# Shaping a minibinder against a nucleotidyltransferase family protein

Our target is a nucleotidyltransferase family protein from the Alteromonas/Salinimonas group.

Target sequence: MSVVLGVAILAAGKGRRFGGNKLLATLGSGQCLLDHTLTQCSPLSAVPVVVVSGAYHDALSQHPFSTEISLVHNTHWQQGMSGSIALAVKHMQRQHPEVTHLLITLGDLPLVTTTSLRSLWDVAKTEPATIIASFWEGKATAPAIFPKQYWPVLAQLSGDQGAGMLLREGMAQSPPACIPVPHGEASVDIDTQQNLAALSS

Starting minibinder sequence: MSKEELKKKFREVIKEAREKKIDDKDEVYEALLKVLKENGDYGEDWGYFIEFLANRSENVEYYLEFLDAYLDR

Predicted structure:
Amino acid sequence: MSVVLGVAILAAGKGRRFGGNKLLATLGSGQCLLDHTLTQCSPLSAVPVVVVSGAYHDALSQHPFSTEISLVHNTHWQQGMSGSIALAVKHMQRQHPEVTHLLITLGDLPLVTTTSLRSLWDVAKTEPATIIASFWEGKATAPAIFPKQYWPVLAQLSGDQGAGMLLREGMAQSPPACIPVPHGEASVDIDTQQNLAALSS
Amino acid sequence: MSKEELKKKFREVIKEAREKKIDDKDEVYEALLKVLKENGDYGEDWGYFIEFLANRSENVEYYLEFLDAYLDR
């Protein structure tokens, strides 16, 4: 059975503690955080990466992305991450029916690399019916890869916790529906201007 | 110990297991666990991971395949 990976970057949040659009804030290298994220995840994607916008949709719609992406606007971004996940799933179903697996990742994980994401994808290829989740400090979370059979569940999520309960419940099943994979790179995010500045040094 | 050094030691365990034709996945698991214990700094994430894969694997060959998938670059 052939497996085909699509990728979605969740970029809808306001970034309250950062004080603005952190994903377009410039790193010391001159590249913005979102462009860095896209550069790292796009080599894994068989189709254009989906970027789910929200609070800063107009800025993202005008951004000169270096590779082809699909921009999807979550107009209800204040209601939490679940809506963004649902939109990413629906976009993949409609535009790319050949996609069998969806990597859901965040735009603010500066230490996540193509290599670290490929480690997740390689496990997913070994277990193509099982959710693969990043695991660090006892938490299963994004970046995570979801086989298509879970997309209806993802599309029905509500609230601001995203897929967390699905991941935890999947790990607890016998046999497990979710495999946790060590991914310490995913434990570092950008929440403040100070976090961003520290990475530039 | 860096993540890459840990992965290298894990690959050595896998290579030896194949060379010796070890047919007991628990023997491989214990060898990996020994690597973690001897290097002191590795938290429960890696221990959880190698145990989780051992419990999910029907036999040693599946266990080695899972480990290879994660350790492959």

Every structure and every verdict on binding here comes from a computed prediction of the interface, not from measurement.

## The binder's third and fourth helices

We begin with N55R, in helix 3 of the binder. The starting design has no reliable placement on the target, so we cannot say what N55 touches. The mutation is predicted to weaken binding. The variant cannot be placed either, which leaves us without a structural explanation, and the starting design remains our best so far, the incumbent.

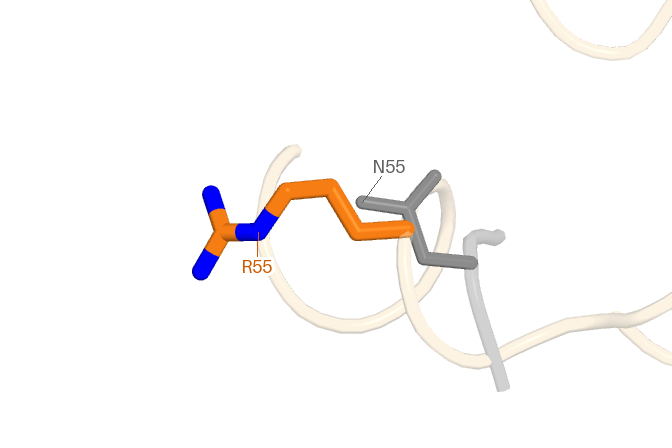
Binder mutation N55R has no target residue near enough to draw; close-ups show the old side chain in gray, the new one in orange and target residues in blue. Here and below, any dashes link polar atoms that lie close in one sampled model; the discussion ignores those that don't recur across predictions.

Next, Y48V and R56V put small, branched valines in place of two large side chains on the same helix, whose contacts are likewise unknown. This variant ranks worse and is dropped. Its position on the target is still uncertain. Valine is a poor helix former, but we cannot tell whether that matters here.

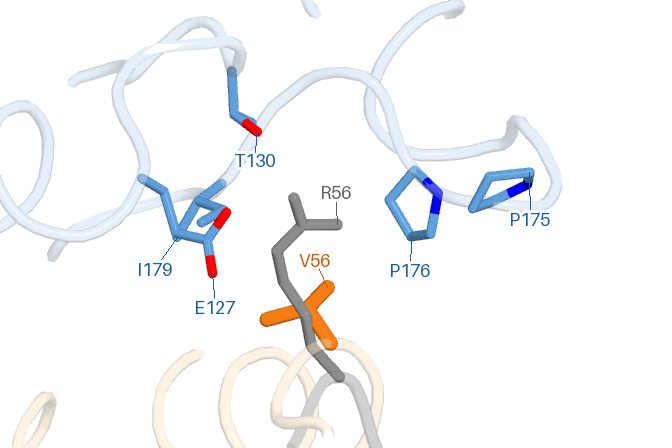
Binder mutation R56V is shown with target residues E127, T130, P176 and I179.

Now we move to helix 4 and reverse a charge with E65K, again with no known partner for the old residue. The modelled interface improves, and this variant becomes the incumbent. The binder now takes up a definite position, with K65 resting against target T126. The target carries acidic D122 and E127 in that stretch, so exchanging a negative charge for a positive one plausibly eases the approach.

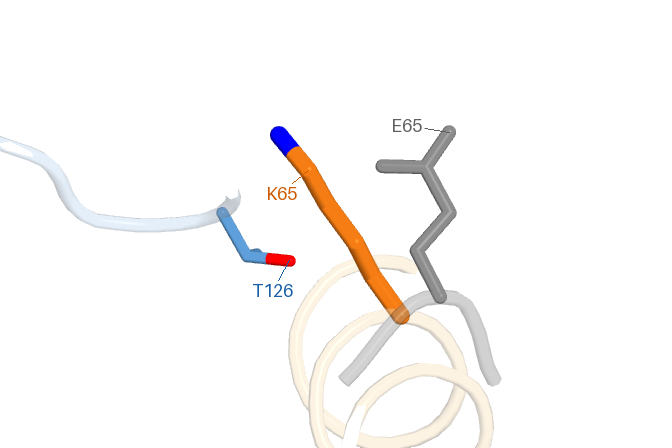
Binder mutation E65K appears beside target T126.

## The target's strands and neighboring loops

Binder D45, in helix 3, lies against target F135 and W136 and hydrogen bonds to the backbone of target E137. D45E keeps the charge and adds one methylene group. That change is expected to hurt, so we keep aspartate. With glutamate, the binder no longer docks convincingly. A backbone partner has little freedom to move, and the longer side chain may overshoot it.

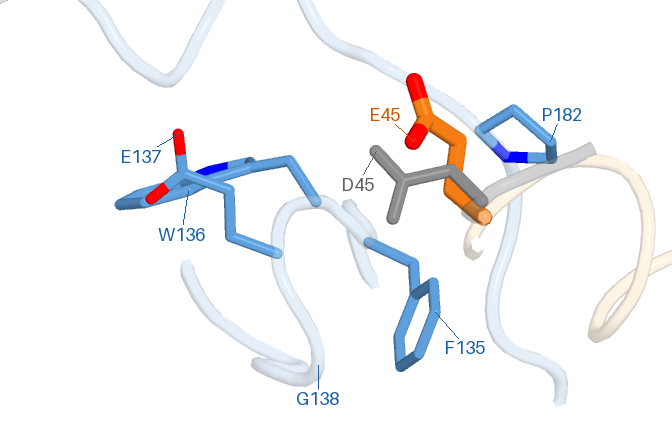
Binder mutation D45E is drawn with target F135, W136, E137, G138 and P182.

Further along helix 3, F49W enlarges one aromatic side chain while F52L replaces another with an aliphatic one. In the incumbent, F49 covers target V181 and P182, and F52 nestles among target M171, P176, I179 and P180. The modelled interface deteriorates sharply, and both phenylalanines stay. No dependable arrangement of the complex emerges. This nonpolar surface probably cares about shape as well as hydrophobicity, although either mutation could account for the loss.

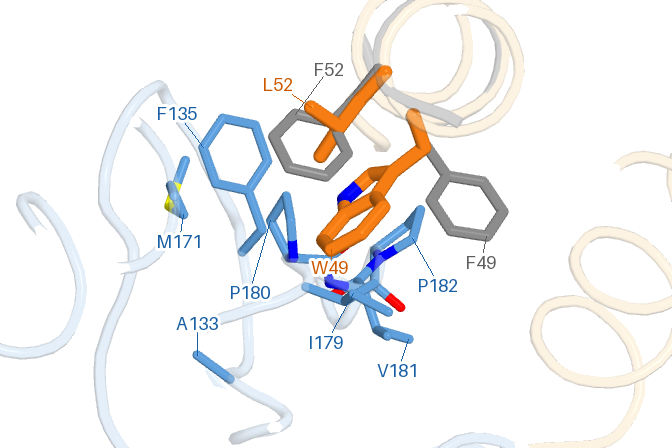
Binder mutations F52L and F49W are laid onto the earlier design's pose, near target F135, M171 and I179 through P182.

The following variant combines N55R with Y62R. Binder N55 has no consistent partner on the target, while Y62, in helix 4, leans on target E127 and hydrogen bonds to it. Together they are predicted to diminish binding, and we set the pair aside. The binder's placement becomes uncertain again. Arginine ought to suit a glutamate, and N55R has already ranked worse alone in the starting design, so suspicion falls more naturally on position 55.

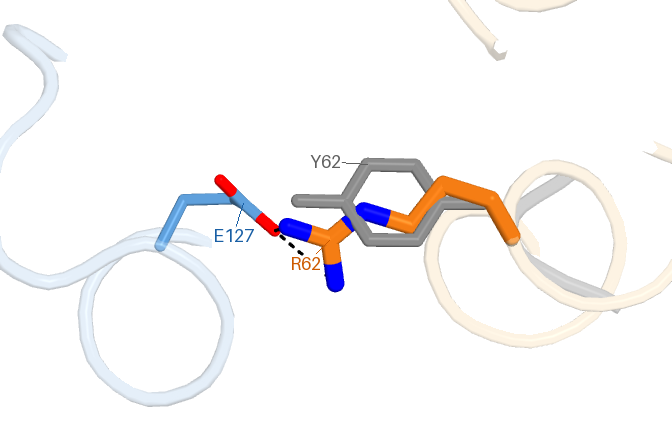
Binder mutation Y62R is shown next to target E127.

What happens if we trim two aromatics in helix 3, with W46Y and Y48V? Binder W46 sits on target P182, and Y48 spans target F135, M171 and P180. The pair is predicted to strengthen binding greatly, and both mutations enter the incumbent.

Y46 still meets P182, while V48 keeps F135 and P180 and lets go of M171. Elsewhere, binder N55 reaches target P176, binder R56 settles against target E127, and binder Y62 gains a hydrogen bond to the backbone of target T126. Binder Y70 loses its bond to the backbone of target P182. Less bulk at this end may let the helices seat differently. Notice that Y48V earlier ranked worse with another partner in another background, so we cannot credit it alone.

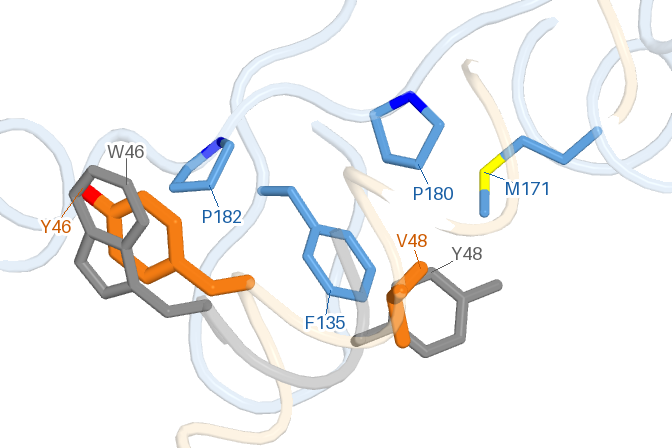
Binder mutations Y48V and W46Y appear with target F135, M171, P180 and P182.

## Around target E127 and P176

We now try F52W with Y62S. Binder F52 currently contacts target M171, P176 and P180, and Y62 hydrogen bonds to target E127 and the backbone of T126. This variant ranks far worse and is discarded. It has no trustworthy docking geometry, so we can only infer why. Tryptophan may crowd the nonpolar site, serine may be too short to reach the polar partners, or both.

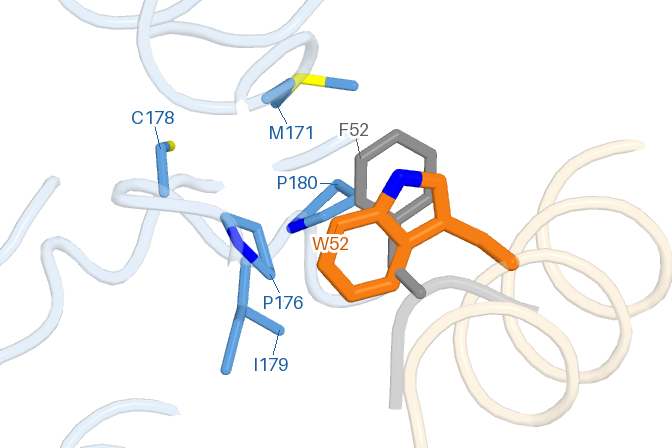
Binder mutation F52W is drawn among target M171, P176, C178, I179 and P180.

R56Y and Y62R make an arginine and a tyrosine trade places. Binder R56 lies along target E127, P176 and I179, forming a salt bridge with E127 and hydrogen bonds to T130 and the backbone of P176. Binder Y62 bonds to target E127 and the T126 backbone. The swap is predicted to boost binding substantially, and we carry both mutations forward.

Y56 covers the same target residues and keeps the bond to T130, while R62 takes over the salt bridge and retains the bond to the T126 backbone. Binder Y46, F66 and A69 gain contacts with target W136, I179 and V123, respectively, as binder N55 leaves target P176. The likely advantage is a division of labor, with a ring on the nonpolar patch and the charge supplied from helix 4.

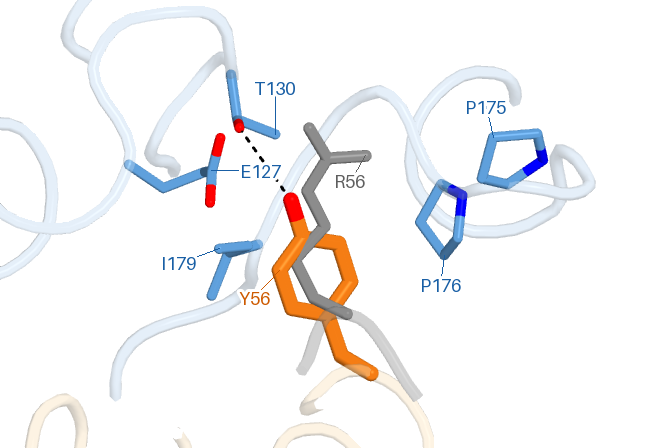
Binder mutation R56Y is shown with target E127, T130, P176 and I179.

Take V48M together with R62N. At this stage binder V48 touches target F135, and R62 holds target E127 and the T126 backbone. Predicted binding weakens markedly, so the incumbent stands. M48 still touches F135 and adds no new partner, whereas N62 makes no lasting contact. Binder F66 also slips off target V123 and I179. Losing arginine's reach and charge is the likelier cause, though methionine may contribute.

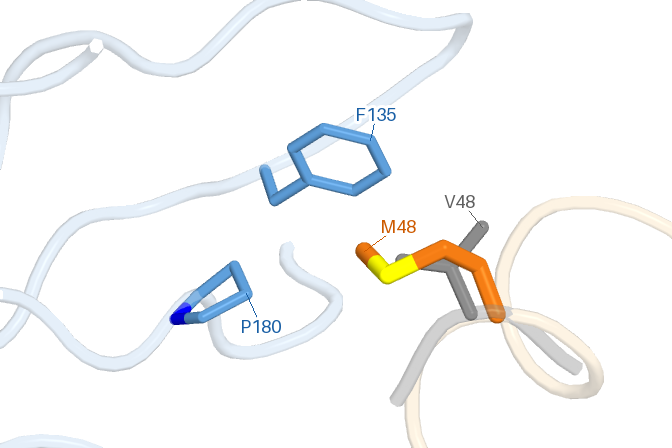
Binder mutation V48M appears beside target F135 and P180.

## The target's helix and the adjoining strand

Y56L and A69G each remove side-chain atoms. Binder Y56 rests on target E127, P176 and I179 and bonds to T130, while A69 fits against D122 and V123 in the target's helix. The pair is expected to hurt badly, and neither is kept. L56 retains P176 and I179 but loses the polar partners, G69 only grazes target S119, D122 and V123, and binder Y46 parts from target W136. Leucine has no hydroxyl to offer, and glycine both removes a methyl group and tends to loosen helices, so either could be costly.

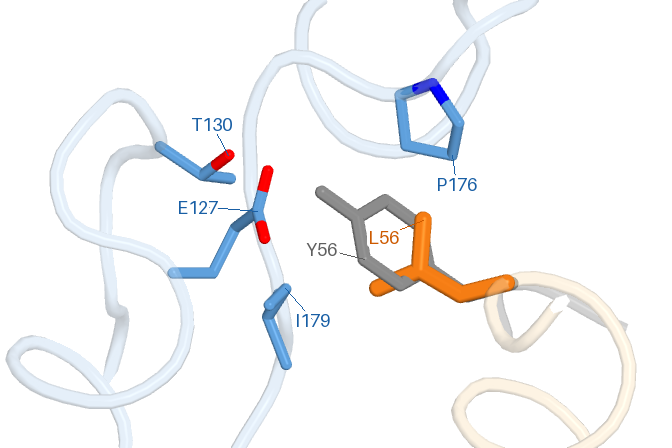
Binder mutation Y56L is drawn with target E127, T130, P176 and I179.

Next come L53Q and F66V. Binder L53 only brushes target I179, whereas F66 spreads across target V123, T126, E127 and I179. The modelled interface deteriorates greatly, leaving the incumbent in place. Q53 remains at the edge of I179, and V66 keeps only E127. Binder Y70 gains packing and a backbone hydrogen bond at target P182, while binder Y46 loses target W136. It is tempting to blame the missing ring, but a polar residue at 53 could instead disturb the binder's own packing.

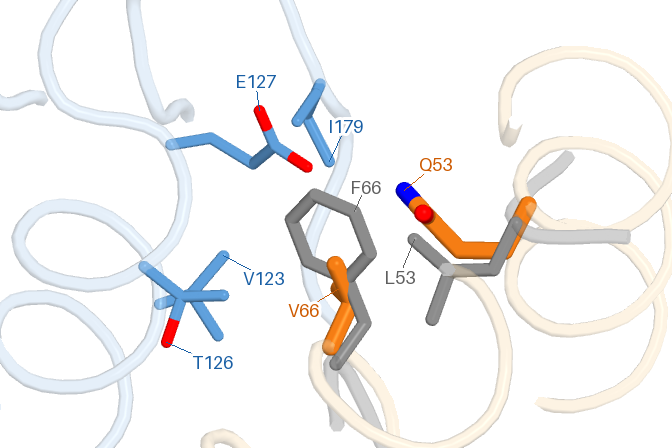
Binder mutations F66V and L53Q are shown near target V123, T126, E127 and I179.

With Y46F and Y70L, we replace two binder tyrosines. Y46 contacts target W136 and P182, and Y70 lies against target S119 and V181. The result ranks far worse, and we retain both tyrosines. The complex can no longer be modelled with confidence. The hydroxyl at 46 may matter, or the larger aromatic side chain at 70, but this pairing cannot separate them.

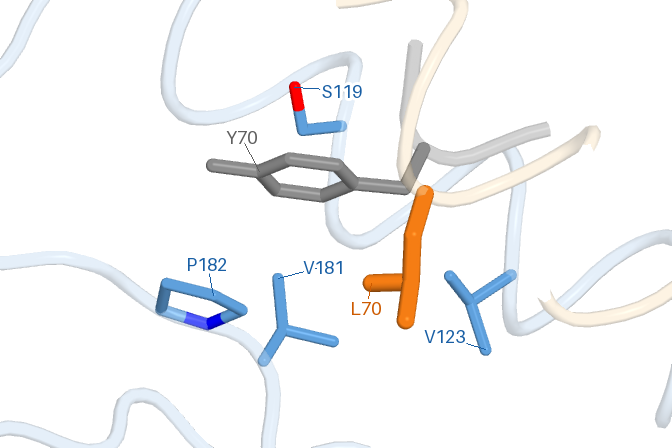
Binder mutation Y70L appears with target S119, V123, V181 and P182.

Now consider L53I alone, which moves the branch point of a binder side chain that scarcely reaches target I179. It is predicted to diminish binding severely, so leucine stays. I53 is just as peripheral, while binder Y56 gains a hydrogen bond to target E127 and binder Y70 gains contact with target P182. These contacts do not explain the loss. Leucine may support the binder's helix or core, which would also fit the variant containing L53Q.

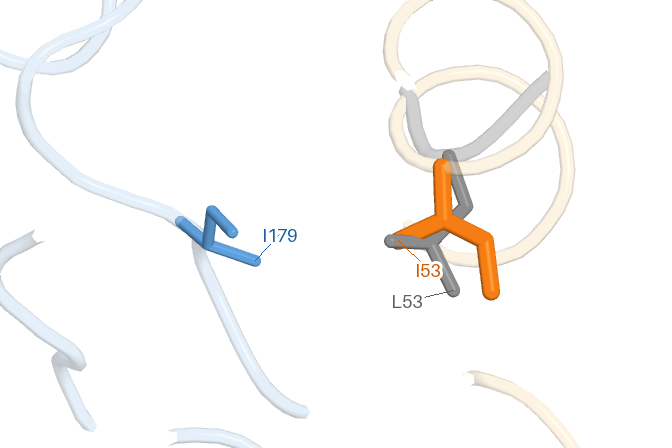
Binder mutation L53I is shown beside target I179.

F66T and R73H alter helix 4 and the binder's tail. F66 covers target V123, T126, E127 and I179, and R73 makes only glancing contact with target R118 and D122. Predicted binding is essentially unchanged, and the incumbent holds. T66 hydrogen bonds to target T126, while H73 settles against target R118, S119 and D122 and bonds to D122. Binder Y56 adds a bond to target E127, binder Y70 reaches target P182, and binder Y46 leaves target W136. The new contacts may offset the lost ones, or the ring at 66 may contribute little.

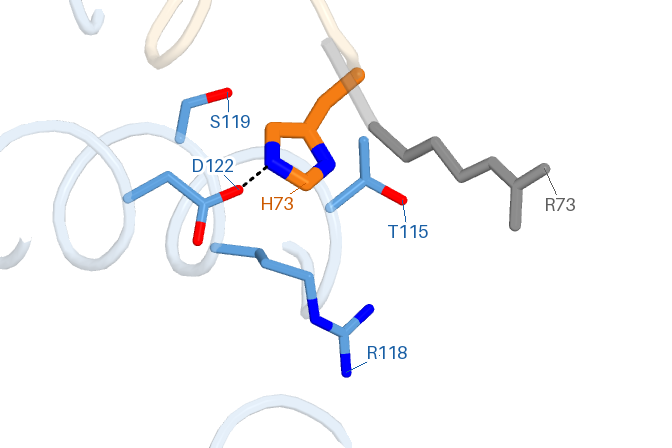
Binder mutation R73H is drawn with target T115, R118, S119 and D122.

We turn to A54K with F66I. Binder A54, in helix 3, has no regular contact with the target, and F66 again starts on target V123, T126, E127 and I179. This combination is expected to help, and it becomes the incumbent.

K54 finds no steady partner, and I66 touches only target E127. Binder Y56 gains a hydrogen bond to E127, while binder Y46 loses target W136 and binder R62 loses its bond to the target T126 backbone. The contacts give no clear reason for the gain. Added positive charge may suit this acidic surface, but neither mutation is tested alone.

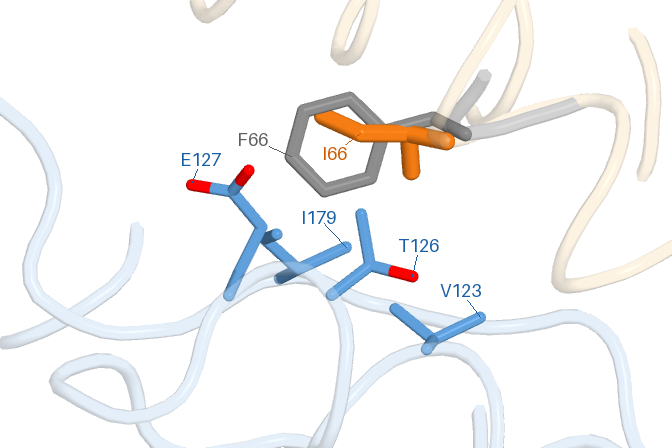
Binder mutation F66I appears with target V123, T126, E127 and I179.

## The whole interface

That incumbent is our best design overall. It carries W46Y, Y48V, A54K, R56Y, Y62R, E65K and F66I, ranks far better than the start, and has a confidently predicted interface.

Final sequence: MSKEELKKKFREVIKEAREKKIDDKDEVYEALLKVLKENGDYGEDYGVFIEFLKNYSENVERYLKILDAYLDR

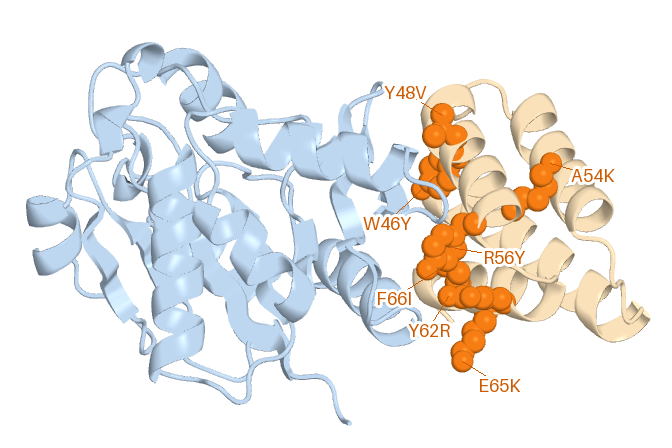
The final complex shows the target in pale blue and the binder in pale orange, with side chains that differ from the start as orange spheres.

So what does this target want? Along binder helix 3, the predictions favor well-fitted nonpolar side chains: F49 on target V181 and P182, and F52 among target M171, P176 and C178 through P180. Beside them, Y46 and V48 are preferred as a pair over larger aromatics. The short acid D45 suits the backbone of target E137, and Y56 offers both a ring for target P176 and I179 and a hydroxyl for E127 and T130.

Along helix 4, the predictions favor long, positive side chains, with R62 pairing with target E127 and K65 lying on T126. Binder K3 echoes this from helix 1 through a salt bridge to target E185. Small A69 fits the target's helix, Y70 spans target S119, V181 and P182, and position 66 need not be aromatic.

The predictions argue against lengthening D45, placing arginine at 55 or replacing L53, however little it touches the target. With the caution due to paired mutations, they also disfavor resizing F49 or F52, shortening residue 62, putting glycine at 69, and giving up the tyrosines at 46, 56 and 70.